A helical minibinder against an OmpR/PhoB-type domain

The starting design was a 79-residue minibinder whose three helices lay against an OmpR/PhoB-type domain-containing protein from an Erysipelotrichaceae bacterium. The first and third helices made most of the contacts.

The starting sequence: NDEDERQEEAKKLISMMEQLAKAAENGEQSRPTMLKAMKALRKQIKEFLKTNPDEDDVYVEELKEYLDAAEESIEDMEQ

The target sequence: MEINMKLHLNKETRTVTSNGKSSRLTPIEYDILSYLMKHEDEVKSPEEIYQNVWKDDPFDCHLVISVHMRHIREKIEINPSRPQLIRVLRGKGYRFRESE

Predicted starting complex, target first:
């Protein structure tokens, strides 16, 4: 039985706390996760994520975003291979949803 | 066992994708070089999924996402 606990981001340390476990995020990982959490339940395309986080025109962003997303999931998901918080909607993008 | 061998192959493909993404993010490789490497990796992932279609495999879903990302990136680079 798993208890669904809310994520807590610490901006000063770039640390995410989930299920009592704290993990340090790279600056990019923090910015991506923070962006998605501010837009909970909204589907964000890799291009939107890239442009918001890198502040630059997207280039090869699908690959770059997918790898960073996997690293974030390893730090916040109970099972990164079957994510519950950050889900992909194929052909559209990524969505953060924490609540039931 | 066969599950362990499949998982090790999947991990190798994941690591290769991550290395390629890092090179792309840092802008350290030419576009032709990146495109060639991406196409080679796409081919390897497709072959792995074709011969290992186990829906319960831990890494299969991750590789499907990476394959989708590779396809989109190749499409963008070829425009």
């Amino acid at each position: 039985m798993e208890i669904n606990m809310k994520l807590h981001l610490n901006k000063e340390t770039r640390t995410v706390t989930s299920n009592g476990k704290s993990s340090r995020l790279t600056p990019i990982e923090y910015d991506i996760l923070s962006y998605l959490m501010k837009h909970e339940d909204e589907v964000k395309s890799p291009e939107e994520i890239y442009q918001n986080v890198w502040k630059d025109d997207p280039f090869d962003c699908h690959l770059v975003i997918s790898v960073h997303m996997r690293h974030i999931r390893e730090k916040i998901e109970i099972n990164p291979s079957r994510p519950q918080l950050i889900r992909v909607l194929r052909g559209k993008g990524y969505r953060f949803r924490e609540s039931e | 066992n066969d599950e362990d061998e499949r998982q090790e192959e999947a991990k190798k493909l994941i690591s290769m994708m991550e290395q390629l993404a890092k090179a792309a993010e840092n802008g350290e490789q030419s576009r032709p070089t990146m495109l060639k490497a991406m196409k080679a990796l796409r081919k390897q992932i497709k072959e792995f999924l074709k011969t290992n279609p186990d829906e319960d495999d831990v890494y299969v879903e991750e590789l499907k996402e990476y394959l989708d990302a590779a396809e989109e990136s190749i499409e963008d680079m070829e425009q």

The binder's M17, L20, A21 and M38 gathered around the target's L63, while its E18, E62, E65 and D68 paired with the target's R70, R73 and R90. All the structures and effects here were computed, and none was measured. Each candidate was built on the best design so far, the parent, and compared with it.

We begin with A21L and R31V, whose complex was predicted to be much looser than the parent's. No reliable pose emerged. In the binder's first helix, A21 had nestled against target L63 and V67, where leucine may have been too large, but R31, which had rested on target F59, changed too.

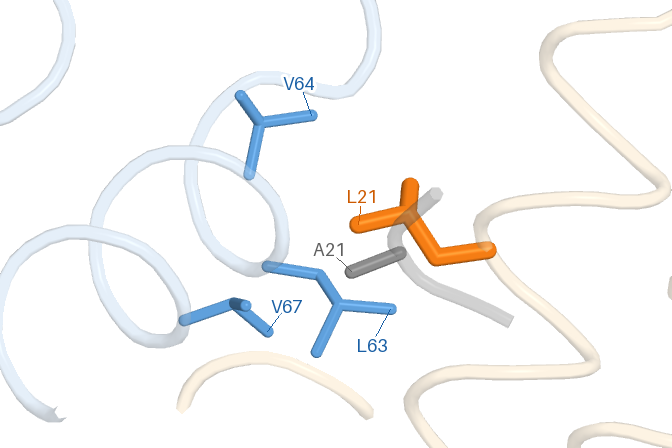
A21L beside target L63, V64 and V67, with the old side chain gray, the new one orange and target residues blue. Only one of the repeated predictions is pictured each time, with dashes for its possible hydrogen bonds; the text goes by what most predictions agree on, which may be fewer bonds.

Under E25D, R31I and E61M, predicted binding was impaired. The shorter D25 kept target V64 but lost H68, hydrogen-bonding to W54 instead. Binder I31 still touched target F59, and M61 reached target R82. Losing the histidine may have mattered, though the three effects could not be separated.

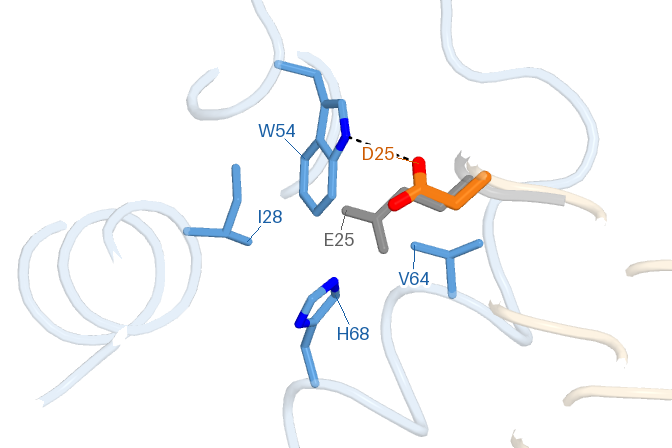
E25D with target I28, W54, V64 and H68.

Relative to the parent, E18D with E72A left the modelled association essentially unaltered. D18 gave up target V67 and H71 but kept the salt bridge to R70, and A72 still lay against target H62. Neither long side chain appeared essential, and the parent stayed.

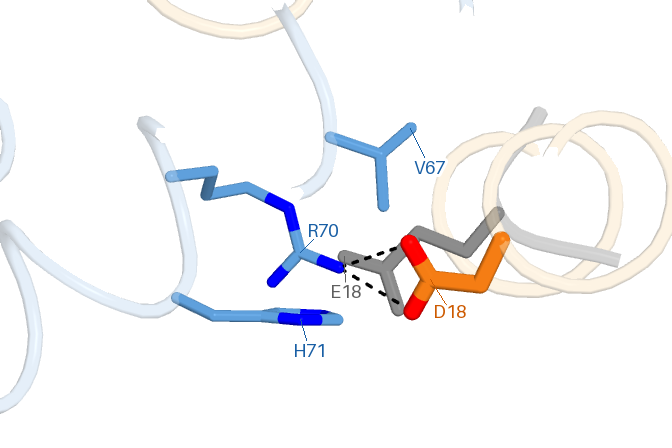
E18D with target V67, R70 and H71.

The variant with M17D, Y66L and D68E behaved in prediction as a compromised binder, and its placement was uncertain. Previously, binder M17 had touched target L63, Y66 had covered target S66, V67 and R70, and D68 had paired with target R90. Putting a charge beside L63 was one plausible cost.

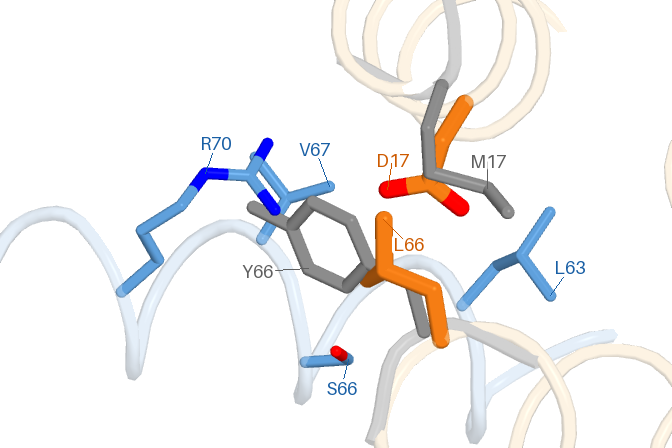
Y66L and M17D with target L63, S66, V67 and R70.

With Y66F, A69E and D76P, the binder was expected to engage the target less strongly, again without a trustworthy pose. Glutamate may have crowded the spot where A69 met target H62, and proline, which lacks a backbone amide hydrogen, may have disturbed the third helix.

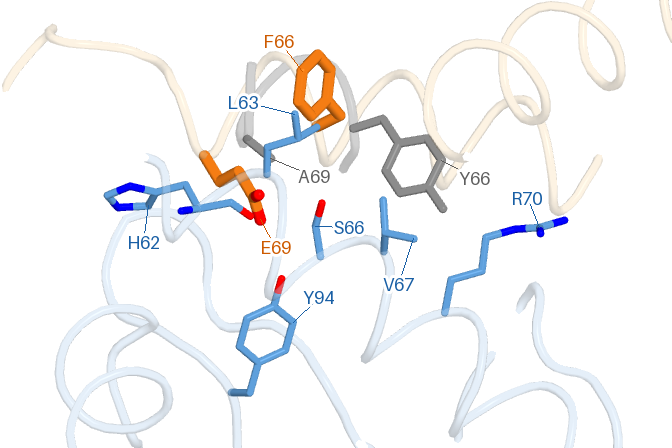
A69E and Y66F laid onto the earlier design's pose, with target H62, L63, S66, V67, R70 and Y94.

The complex bearing M38L and E65D was likely no different from the parent's in predicted tightness. L38, in the second helix, still met target L63. D65 lost target V88 but paired with both R73 and R90. Each position kept its chemical character, and neither substitution was retained.

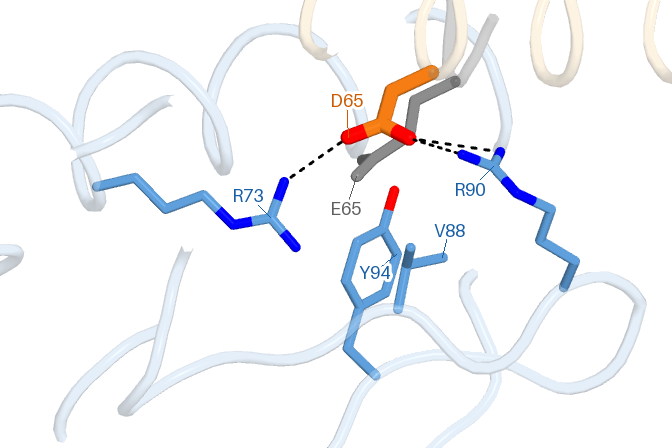
E65D with target R73, V88, R90 and Y94.

Computed binding under R31E and S73L was severely impaired, and the binder could not be placed with confidence. Leucine could not make the hydrogen bond from binder S73 to the backbone of target L63, though the charge reversal beside target F59 may also have contributed.

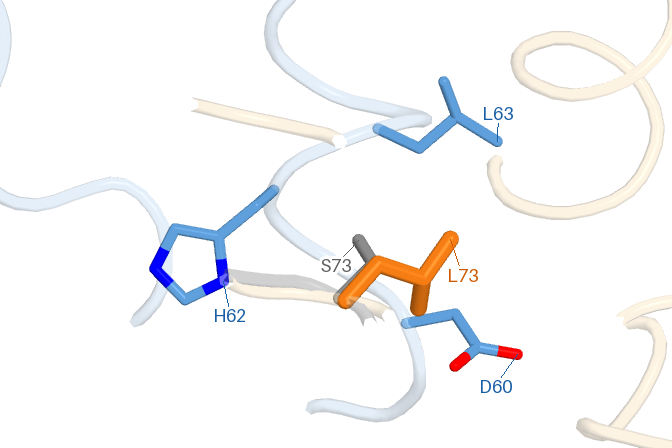
S73L laid onto the earlier design's pose, with target D60, H62 and L63.

Together, E18Y, R31M and E62V greatly weakened the predicted association, leaving no dependable pose. Binder E18 and E62 had both formed salt bridges with target R70, so removing both acids plausibly hurt. Yet every candidate that replaced binder R31 had also lost ground, always alongside other substitutions.

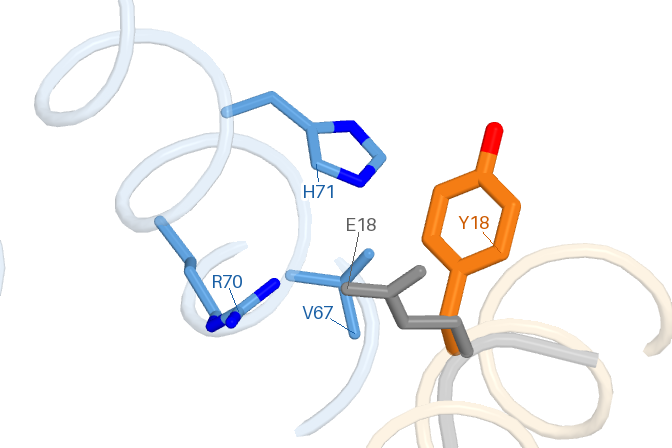
E18Y laid onto the earlier design's pose, with target V67, R70 and H71.

Variant Y66G was modelled as a greatly improved binder and became the parent. The tyrosine in the third helix had lain across target S66, V67 and R70, whereas glycine only grazed L63. Binder E65 now reached target Y94, and A69 met target L63, although hydrogen bonds to target S81 and the L63 backbone disappeared.

Glycine usually destabilizes a helix, so why the gain? The ring had probably been an obstacle to closer seating. The earlier leucine and phenylalanine variants, both bulky and both accompanied by other substitutions, were consistent with that reading.

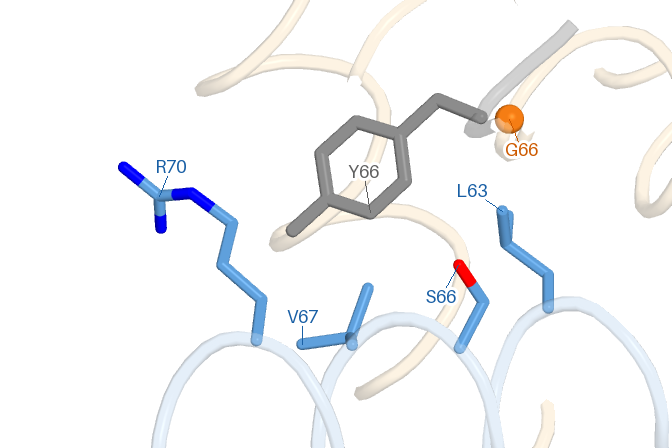
Y66G with target L63, S66, V67 and R70.

The L20I, E61F and D76E variant was predicted to engage the target more strongly, and all three substitutions were carried forward. Binder position 61 went from no stable contact to laying a ring on target S81 and P83, and proline is a good partner for an aromatic face. I20 met target L63 more fully. E76 kept target F59 and the hydrogen bond to the D60 backbone, despite lying near that residue's negative charge. Some first-helix contacts faded, and no single substitution could claim the gain.

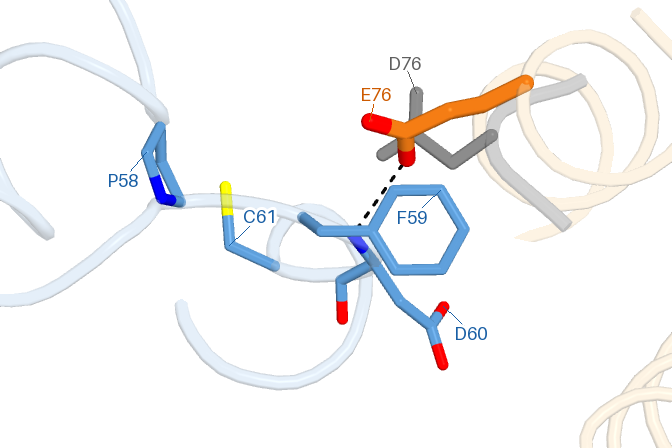
D76E with target P58, F59, D60 and C61.

With A24V and F61Q, the computed complex was far looser. Glutamine lost the ring's hold on target S81 and P83, while V24 pressed on target V64, which alanine had only brushed. Elsewhere, binder E25, S73 and E76 lost contacts with target W54, D60 and F59, respectively.

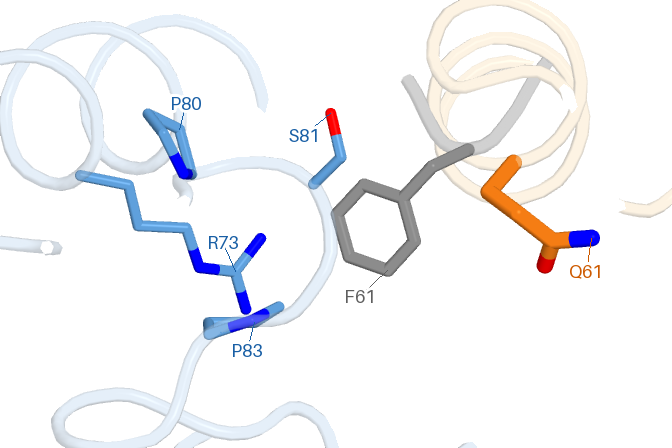
F61Q with target R73, P80, S81 and P83.

Expected binding also fell under A24V, E62I and E72A. V24 lay against target D60 and V64, while I62 and A72 kept their contacts with target R70 and H62. The same three contacts of binder E25, S73 and E76 vanished even with F61 present, suggesting that valine nudged the binder out of place.

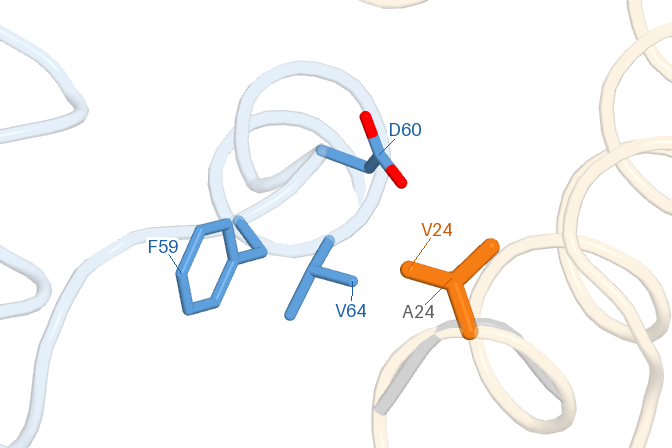
A24V with target F59, D60 and V64.

Relative to the parent, M17L with E62M sharply weakened the modelled association. L17 gained a fuller contact with target L63, and M62 stayed on target R70, but without a complementary charge. Binder L41, S73 and E76 lost contacts with target L63, D60 and F59, respectively. The local changes did not readily explain so large a drop.

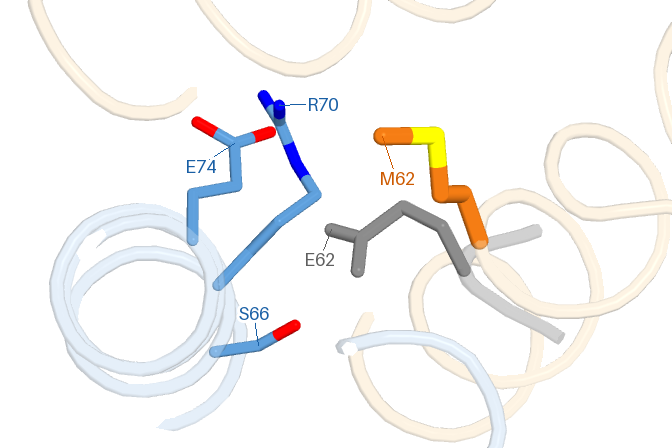
E62M with target S66, R70 and E74.

Variant E18D, now on its own, behaved in prediction as the parent's equal and was not kept. Once more the aspartate let go of target V67 and H71 while holding R70, which suggested that the salt bridge was this position's main contribution.

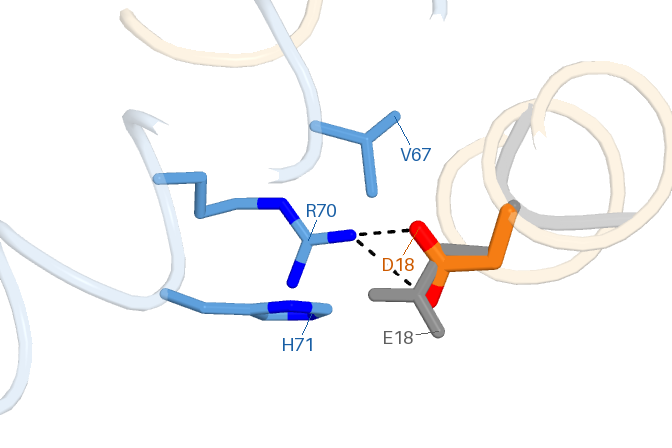
E18D with target V67, R70 and H71.

The binder carrying F61Q, E62I and E75A was computed to engage the target less strongly. Q61 only skimmed target S81 and lost P83, I62 remained on target R70, and binder position 75 had no lasting contact before or after. Losing the ring or the neighboring acid was the likelier cause.

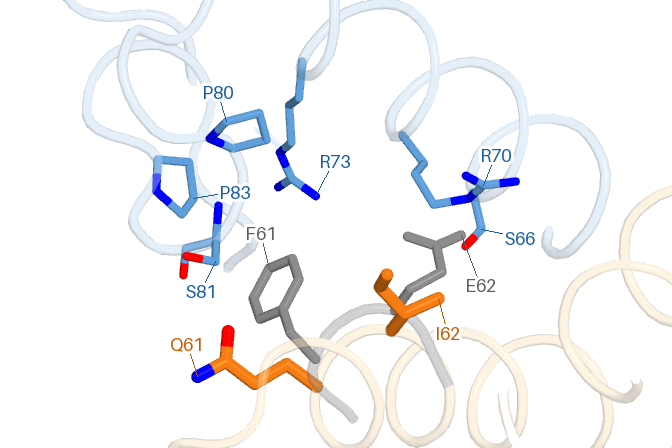
F61Q and E62I with target S66, R70, R73, P80, S81 and P83.

The complex bearing M38Y and K64T was predicted to be tighter, and this candidate became the parent. Methionine had touched only target L63. Tyrosine kept that contact and also lay against target D60 and hydrogen-bonded to it, suiting a place where nonpolar surface bordered an acid. T64 scarcely touched target R90, although removing a lysine near that arginine could have helped too.

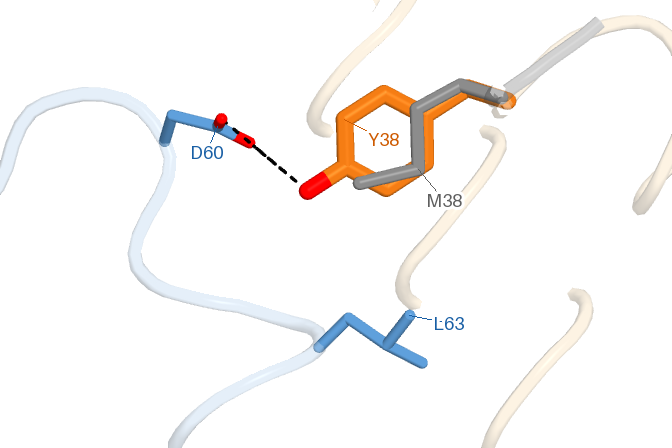
M38Y with target D60 and L63.

Under E62I and S73D, modelled binding was impaired. Binder S73 had hydrogen-bonded to target D60. Aspartate gained hydrogen bonds to the backbone of target C61, H62 and L63, but set its negative charge beside D60, and binder Y38 lost its hold on that residue. Repulsion may have outweighed the new bonds, though I62, still against target R70, also removed an acid.

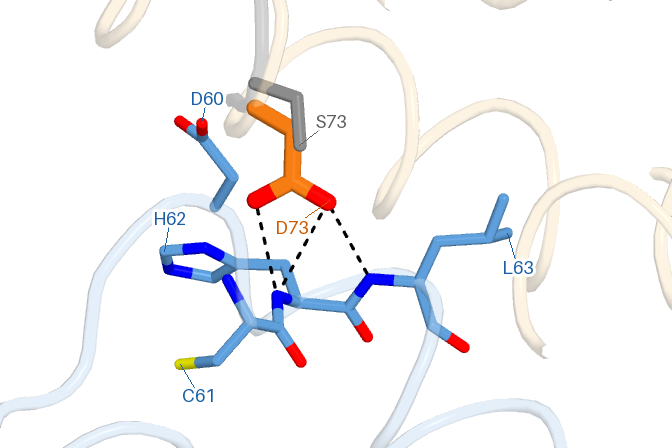
S73D with target D60, C61, H62 and L63.

The pair I14R and A70L weakened the predicted association. Where binder I14 had only grazed target R70, arginine brought a like charge against it. L70 made a new contact with target L63, but binder Y38 lost its own, and E76 lost its hydrogen bond to the target's D60 backbone. Repulsion and crowding were both plausible.

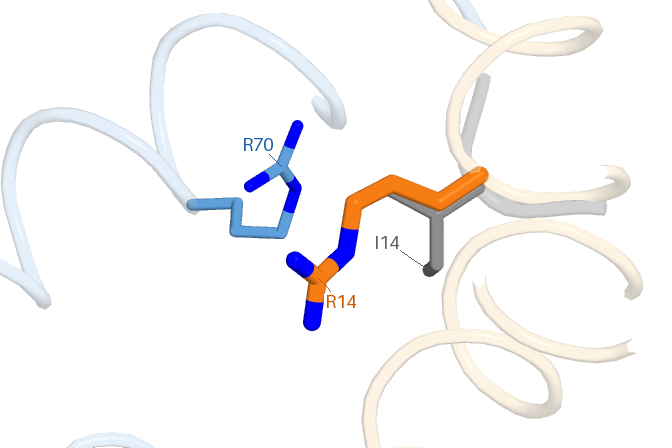
I14R with target R70.

The best design overall therefore carried L20I, M38Y, E61F, K64T, Y66G and D76E. Its interface was modelled with confidence, and it was predicted to bind far better than the starting design.

The final sequence: NDEDERQEEAKKLISMMEQIAKAAENGEQSRPTMLKAYKALRKQIKEFLKTNPDEDDVYVFELTEGLDAAEESIEEMEQ

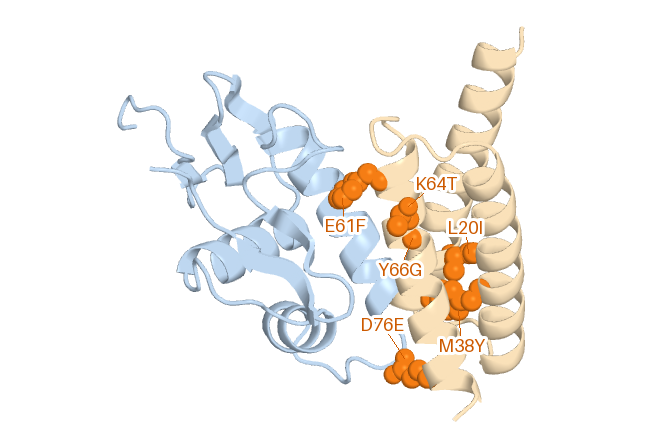
The whole final complex, with the target pale blue, the binder pale orange and side chains that differ from the start as orange spheres.

What did this target want? The predictions favored nonpolar side chains around its L63, supplied by binder M17, I20, A21 and A69, with room left by glycine at binder position 66, the one gain traced to a single substitution. They favored designs with an aromatic ring at position 61 against target S81 and P83, and with Y38 and S73 offering neutral hydrogen bonds to target D60. Binder E25 held target W54 and H68, while E76 held F59 and the D60 backbone.

The predictions also favored acids facing the target's arginines: binder positions 18 and 62 near R70, 65 near R73 and 68 near R90, with aspartate tolerated at 18 and 65. They argued against bulk at binder position 66 and, less firmly because those substitutions came in groups, against enlarging positions 21, 24, 69 or 70, replacing R31 or E62, and bringing like charges against the target's D60 or R70.